The target is an acetyltransferase from Levilactobacillus spicheri, and the sequence may be one domain of it: MSLTEAPGRLTIVENDQLLASLHYLTLADDTWVLEQIFVRPSQSTDLAVQLLKRFTSLANAAAVPVKLLDPYAKTYFATYPVLDHLADHQLPVRGPGAVRPVD
The starting design, a 76-residue minibinder, is the first baseline: DDDFEKYYKEYFKNRLERLMELAESAGITPEEFEELVDKFFSEFEDINEKNLEKWYEKHVEYFRKILKVILKKFEQ

Modelled complex:
Amino acid sequence: MSLTEAPGRLTIVENDQLLASLHYLTLADDTWVLEQIFVRPSQSTDLAVQLLKRFTSLANAAAVPVKLLDPYAKTYFATYPVLDHLADHQLPVRGPGAVRPVD
Amino acid sequence: DDDFEKYYKEYFKNRLERLMELAESAGITPEEFEELVDKFFSEFEDINEKNLEKWYEKHVEYFRKILKVILKKFEQ
């Protein structure tokens, strides 16, 4: 299982299968928008946590403001306020995300 | 026994609904949103086991394009 970084994308792949991904984009004012986290249905939500930890490291190292569109990420960062620059103006997001809760 | 195709189609549908809600908040009408979807999803291939990753990446990119249009309205 390996986590790969690319511009605006973090992915976890095993045996050429996508297991999880995190997508983000950069606005004109250098704000990063965490757009979407996906975890393959058969996989643990721990993969989302791995992606979020890597995203946090990247965003904090870049010293950029972050806006959250993904509901799982909103809950995660409300629980674990580890982002140095969570932007004051957040976008409206409702409903469940693409990461299943761990039962 | 991973039914990724079924799950991702439900995920895609839910993602579009959330984008529509965000578009409404930005003042985009349902008609304008439908035009954005048509513009970026002008070609849609059926998902299958062999094309899952390419299909996934293509549709994430289309969502990203729609999202950029919506976010621009929030900036102004």
Every structure and every change in binding here is predicted, not measured.

Would E57R, F63Y and L71M, all on helix 3, hurt how this binder sticks to the target?
Result: Yes, the trio is predicted to hurt, so the baseline stays. In the baseline, E57 forms a salt bridge with the target's R9, F63 grazes E35, and L71 packs against L27, V33 and L91. The model finds no reliable placement for the variant, so its new contacts can't be read. A likely contributor is E57R, which swaps an attraction to R9 for a repulsion between like charges.

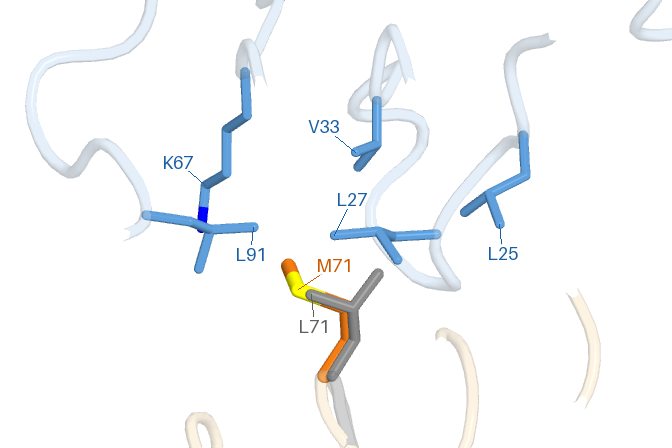
Close-up of L71M (old side chain gray, new one orange, target residues blue), with the variant laid onto the earlier design's pose near L25, L27, V33 and L91. Here and below, any dashes link polar atoms that lie close in one sampled model; the text goes by what most predictions agree on, which may be fewer bonds.

Could you be kind and say whether, after N14R and R15Q on helix 1 and E53R on helix 3, the binder attaches to the target better than before?
Result: Yes, it is predicted to attach better, and all three substitutions carry forward. R53 now forms a salt bridge with the target's D16 and packs on L18, where E53 had only a hydrogen bond to L18's backbone. Q15 gives up R15's salt bridge with E35, and R14 just grazes A98. Elsewhere, D2 loses its contacts with R40 while E49 gains a salt bridge to it. The new charge pairing at D16 probably helps, though the three changes are not separated.

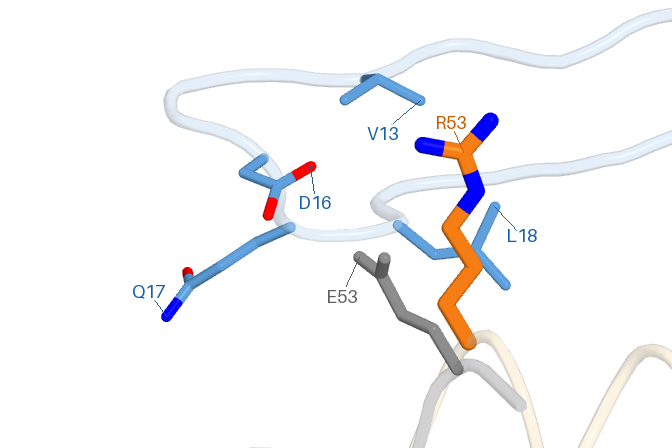
Close-up of E53R, with target residues V13, D16, Q17 and L18.

For my report I need a short answer, if you would be so kind: what is the expected effect of Y11Q, E49F and E57D on binding?
Result: Expected to diminish binding; the baseline stays. On helix 1, Y11 hydrogen-bonds to the target's Q36 and to the backbone of I37, and packs on F38. E49, in a loop, pairs with R40, and E57 lightly touches R9. The variant has no trustworthy pose. Glutamine lacks tyrosine's aromatic ring, and phenylalanine cannot pair with R40, so either loss may matter.

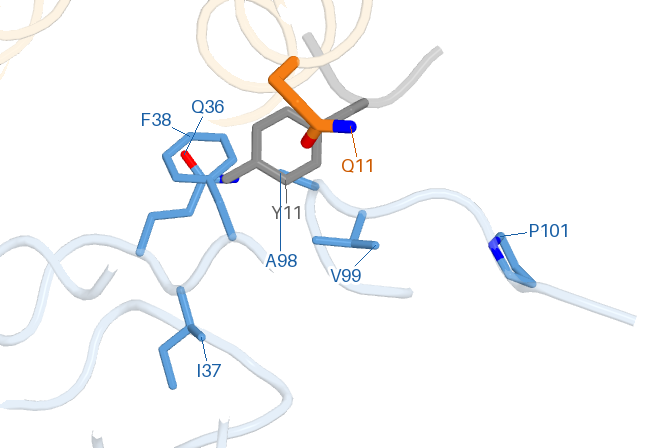
Close-up of Y11Q, with target residues Q36, I37, F38 and A98 among those drawn.

Would E21D on helix 1, with Y56R and L67M on helix 3, hurt how this binder sticks to the target?
Result: Yes, together they are predicted to hurt, and the baseline is unchanged. E21 packs on the target's R94 and hydrogen-bonds to its backbone; Y56 packs on L18, H23 and F38 and hydrogen-bonds to S21; L67 packs on L25, E35 and L69. No dependable pose shows what replaces these. Y56R is a plausible culprit, since it puts a charge where an aromatic ring met a largely greasy patch.

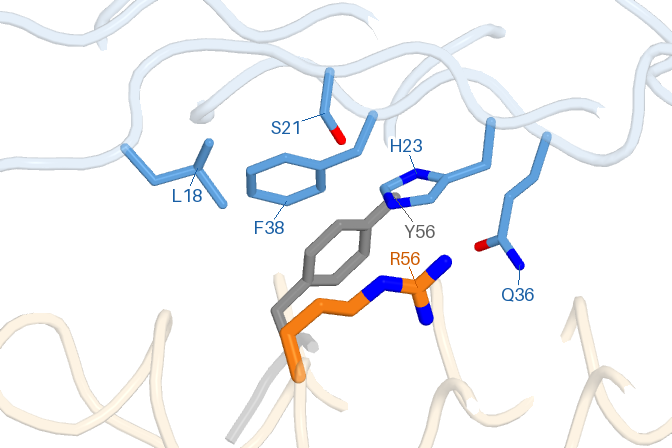
Close-up of Y56R, laid onto the earlier design's pose, with target residues L18, S21, H23, Q36 and F38.

Could you be kind and say whether, after S25I on helix 1 and R64L on helix 3, the binder attaches to the target better than before?
Result: No, it is predicted to attach much less well, so neither substitution is kept. S25 only brushes the target's P92. R64 does far more: it hydrogen-bonds to the backbones of G8 and Y24, packs on L25 and E35, and forms a salt bridge with E35. The variant's pose is unreliable, but leucine can make neither the hydrogen bonds nor the salt bridge, which probably accounts for much of the loss.

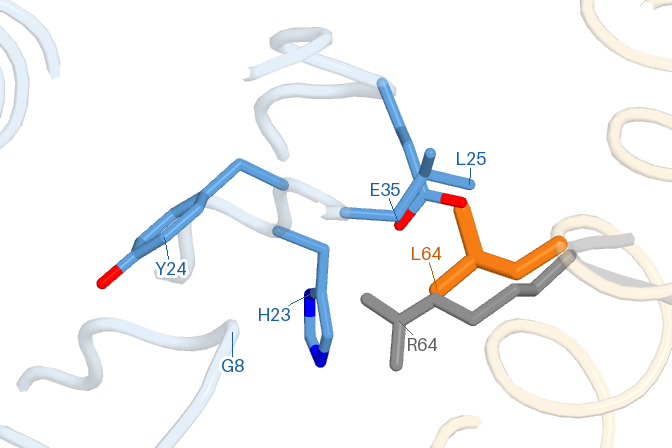
Close-up of R64L, laid onto the earlier design's pose, with target residues G8, H23, Y24, L25 and E35.

For my report I need a short answer, if you would be so kind: what is the expected effect of Y11H, R18I and N48D on binding?
Result: Expected to enhance binding; all three carry forward. On helix 1, H11 keeps the hydrogen bond to the target's Q36 and the packing on F38, losing only the bond to I37's backbone. I18 still packs on P71 and V93 and adds L69. D48, in a loop, has no steady contact, as N48 had none. Isoleucine's greasy side chain may suit the L69 and P71 patch better than a charged arginine.

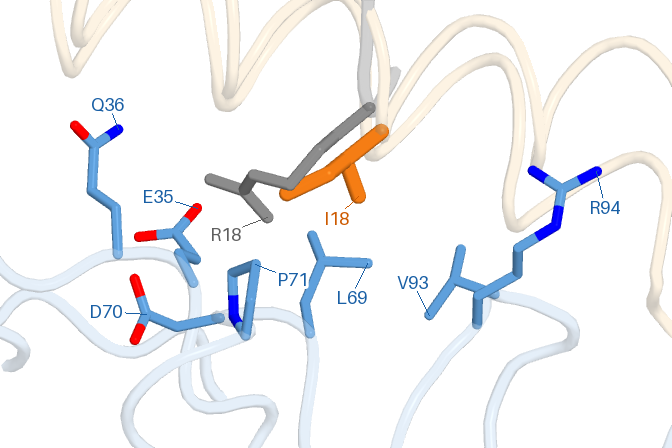
Close-up of R18I, with target residues L69, P71, V93 and R94 among those drawn.

Would Y7I on helix 1 and Y56F on helix 3 hurt how this binder sticks to the target?
Result: No, the pair should help, by prediction, and both carry forward. I7 still packs on the target's F38 and P41 but drops a hydrogen bond to V39's backbone. F56 still packs on L18, H23 and F38 without the hydrogen bond to S21. Both positions lose a polar hydroxyl yet keep their packing, which suggests that greasy contact matters more there.

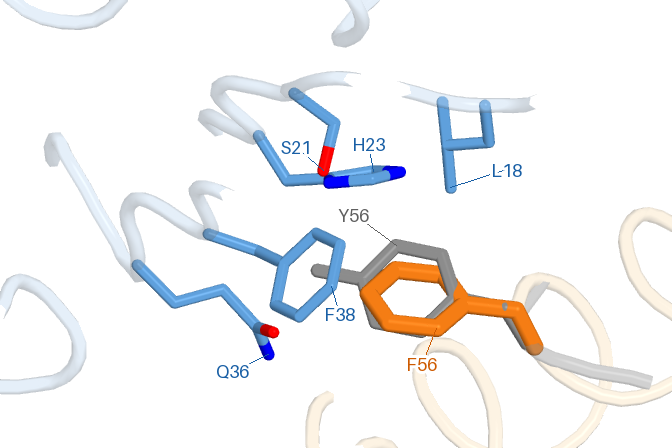
Close-up of Y56F, with target residues L18, S21, H23, Q36 and F38.

Could you be kind and say whether, after V60L and F63H on helix 3, the binder attaches to the target better than before?
Result: No, it is predicted to attach far less well; the baseline stays. The contacts hardly explain so large a drop. L60 keeps the packing on the target's H23 and adds Q36, while H63, like F63, only grazes the surface. The one listed loss is E57's packing on R9. Leucine's extra bulk may fit poorly, but that is a guess.

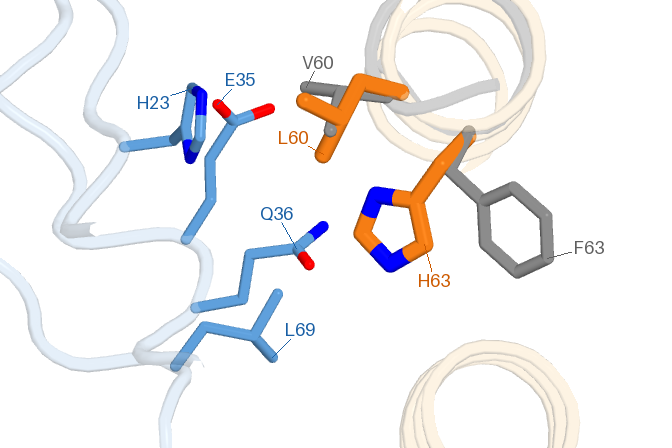
Close-up of V60L and F63H, with target residues H23, E35, Q36 and L69.

For my report I need a short answer, if you would be so kind: what is the expected effect of F4L and F12V, both on helix 1, on binding?
Result: Expected to diminish binding, so the baseline stays. F4 packs on the target's Q17 and R40, whereas L4 barely reaches R40. F12 lightly touches Q36, and V12 touches nothing steadily. D1 gains a salt bridge with R40, and F63 gains packing on E35 and L69, evidently without making up the difference. The smaller side chains probably cover less of the target.

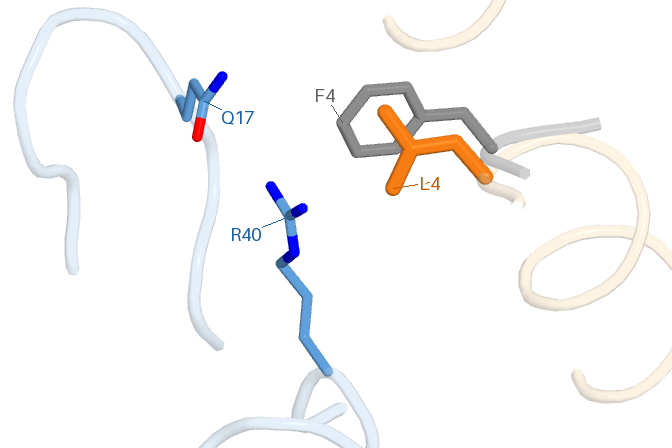
Close-up of F4L, with target residues Q17 and R40.

Would F4N and S25A on helix 1, with I28M in a loop, hurt how this binder sticks to the target?
Result: No, the set is predicted to help, and all three carry forward. N4 trades F4's packing on the target's Q17 and R40 for a hydrogen bond to R40, and Y8 gains one to R40 as well. A25 packs on P92 just as S25 did, and position 28 has no steady contact either way. A polar side chain seems a natural partner for R40, though the three changes were tested together.

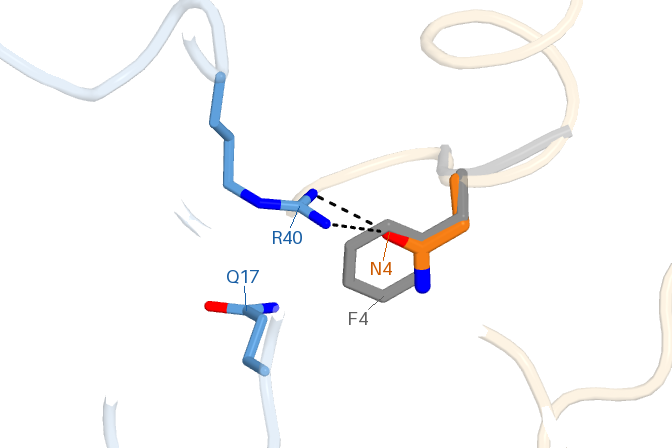
Close-up of F4N, with target residues Q17 and R40.

Could you be kind and say whether, after D2F in a loop, R14K on helix 1 and V60I on helix 3, the binder attaches to the target better than before?
Result: No, it is predicted to attach less well, and the baseline stays. D2 holds a salt bridge with the target's R40; F2 has no steady contact. K14 loses R14's light touch on P101 and V102, while I60 keeps H23 and adds Q36. Salt bridges from E21 to R94 and from R53 to D16 also vanish. Losing the acid opposite R40 is a likely part of the cost.

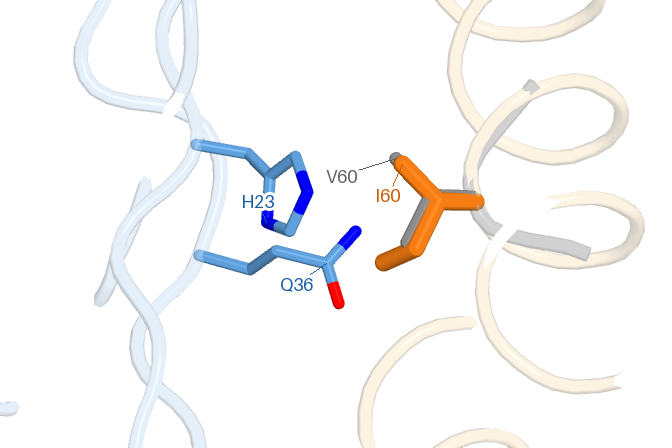
Close-up of V60I, with target residues H23 and Q36.

For my report I need a short answer, if you would be so kind: what is the expected effect of E35K on helix 2, with F63H and K68L on helix 3, on binding?
Result: Expected to have no real effect, so the baseline is kept. The binder's residue 35 touches nothing steadily before or after, H63 grazes the target's Q36 as F63 did, and L68 packs on L25 as K68 did. R64 loses its hydrogen bond to G8's backbone, but L71 gains packing on L27. Since F63H is tolerated here, V60L becomes the likelier source of the earlier loss with that pair.

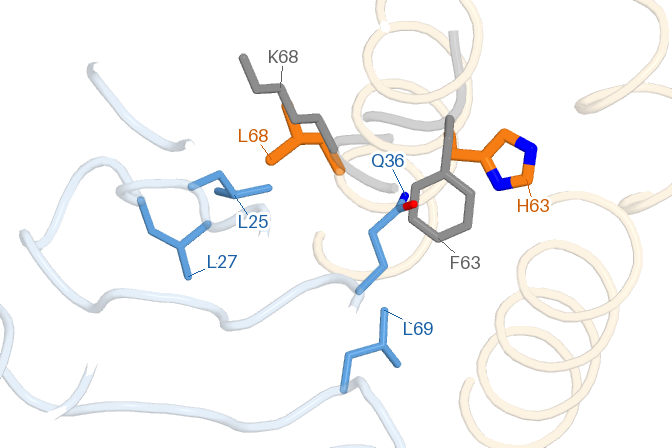
Close-up of K68L and F63H, with target residues L25, L27, Q36 and L69.

Would E21Y and L22R on helix 1, with E57K on helix 3, hurt how this binder sticks to the target?
Result: Yes, they are predicted to hurt badly; the baseline stays. E21 forms a salt bridge with the target's R94, L22 packs on P92 and V93, and E57 pairs with R9 and hydrogen-bonds to H23. The variant has no reliable pose. Two acids facing arginines are gone and a charge replaces a greasy leucine, so the chemistry looks unfavorable at all three positions.

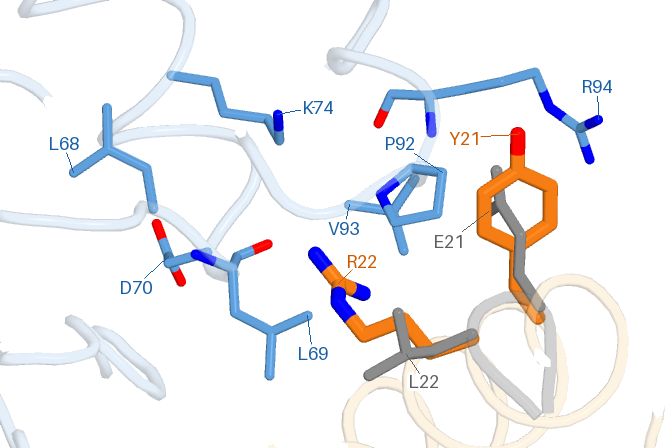
Close-up of L22R and E21Y, laid onto the earlier design's pose, with target residues L69, P92, V93 and R94 among those drawn.

Could you be kind and say whether, after I18Y and L19F on helix 1 and F63W on helix 3, the binder attaches to the target better than before?
Result: No, it is predicted to attach far less well, so nothing is kept. Yet Y18 holds on to the target's L69 and P71, adding D70 and a hydrogen bond to E35's backbone, and F19 packs more firmly on L69. Against that, W63 loses its light contact, E21 its salt bridge with R94, and E57 its packing on R9. The larger side chains may push the helices out of place.

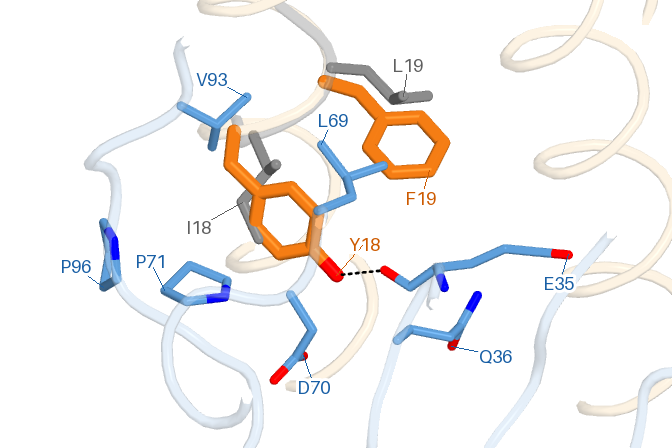
Close-up of I18Y and L19F, with target residues E35, L69, D70 and P71 among those drawn.

For my report I need a short answer, if you would be so kind: what is the expected effect of F40K on helix 2, with E61K and F74M on helix 3, on binding?
Result: Expected to have no real effect; the baseline stays. The binder's residues 40 and 61 have no steady contact with the target in either version, and M74 packs on P92 as F74 did. Methionine is also greasy, which probably explains why the swap is tolerated.

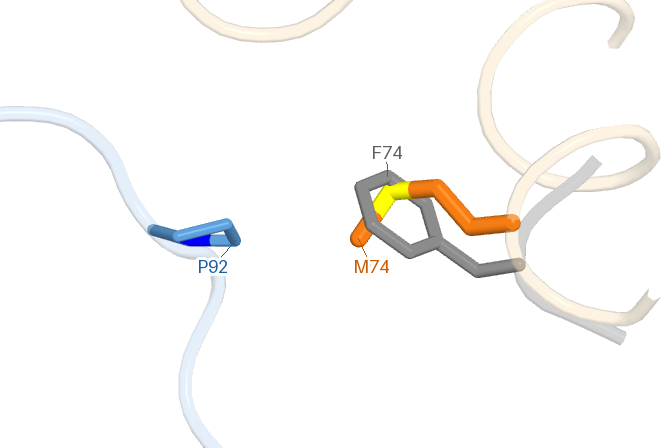
Close-up of F74M, with target residue P92.

Would R14K on helix 1, with E57R and V60A on helix 3, hurt how this binder sticks to the target?
Result: Yes, severely, by prediction, and the baseline stays. K14 gains a salt bridge with the target's D103, and A60 still packs on H23. R57, however, sits close to R9 with the same charge, where E57 had a salt bridge, and the hydrogen bond to H23 is gone. That repulsion is the clearest candidate for the loss.

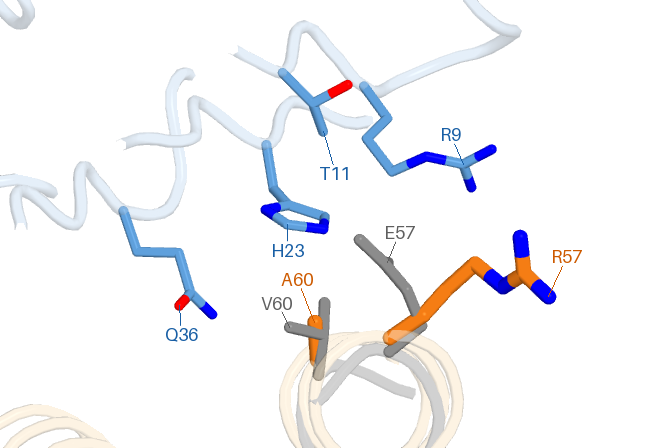
Close-up of E57R and V60A, with target residues R9, T11, H23 and Q36.

Could you be kind and say whether, after E21Q on helix 1, with V60A and R64M on helix 3, the binder attaches to the target better than before?
Result: No, it is predicted to attach far less well; the baseline stays. Q21 keeps the hydrogen bond to R94's backbone but not the salt bridge. M64 packs on the target's H23, Y24 and L25 but loses R64's backbone hydrogen bonds and its salt bridge with E35. A60 still packs on H23. Losing two charge pairs at once probably costs more than the added packing returns.

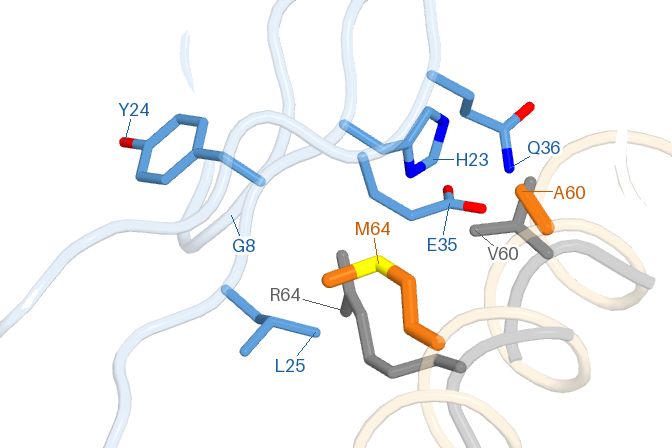
Close-up of R64M and V60A, with target residues G8, H23, Y24, L25 and E35 among those drawn.

For my report I need a short answer, if you would be so kind: what is the expected effect of D2T in a loop, Q15R on helix 1 and F56L on helix 3 on binding?
Result: Expected to diminish binding greatly, so the baseline stays. T2 loses the salt bridge with the target's R40, while R15 still packs on Q36 and L56 on L18 and F38. Y8 also loses its hydrogen bond to R40, and E21 its salt bridge with R94. Threonine carries no charge to hold R40, which may be part of the cause.

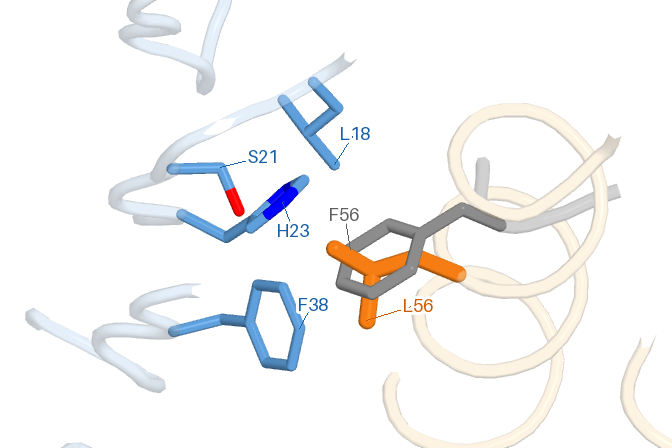
Close-up of F56L, with target residues L18, S21, H23 and F38.

The best design overall is therefore the one that took in F4N, S25A and I28M, on top of N14R, R15Q, E53R, Y11H, R18I, N48D, Y7I and Y56F. It is predicted to bind far better than the start: DDDNEKIYKEHFKRQLEILMELAEAAGMTPEEFEELVDKFFSEFEDIDEKNLRKWFEKHVEYFRKILKVILKKFEQ

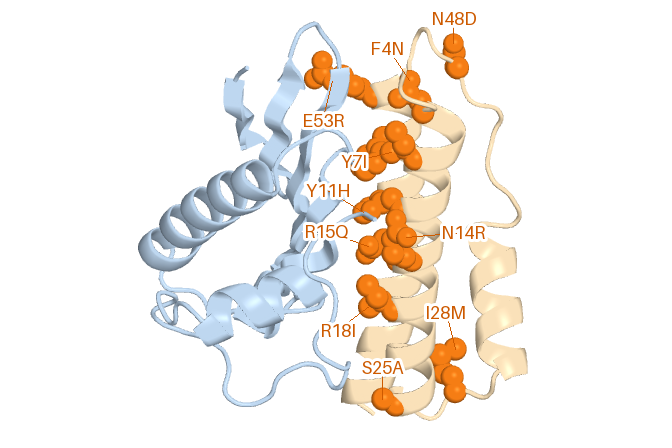
The whole final complex, target pale blue and binder pale orange, with the side chains that differ from the start as orange spheres.

What does this target want from a binder? The predictions favor charges placed opposite its own: acids at binder positions 2, 21 and 57 to meet R40, R94 and R9, and arginines at 53 and 64 to meet D16 and E35. R64 also reaches the backbones of G8 and Y24, and neither greasy replacement tried there did well. Every replacement tried at 21 and 57 came in a losing set, including the shorter acid, aspartate.

Between the charges, the predictions favor greasy side chains: isoleucine at 7 and 18, leucine at 22, and phenylalanine at 56 against L18 and F38. Histidine at 11 and asparagine at 4 suit Q36 and R40. Valine at 60 is best left alone, since leucine, isoleucine and alanine all appear only in losing sets, though never by themselves. Positions 68 and 74 look more forgiving. Above all, avoid positive charge facing R9 and bulky aromatics at 18. Because substitutions were always tested in groups, each of these lessons is a leaning, not a proof.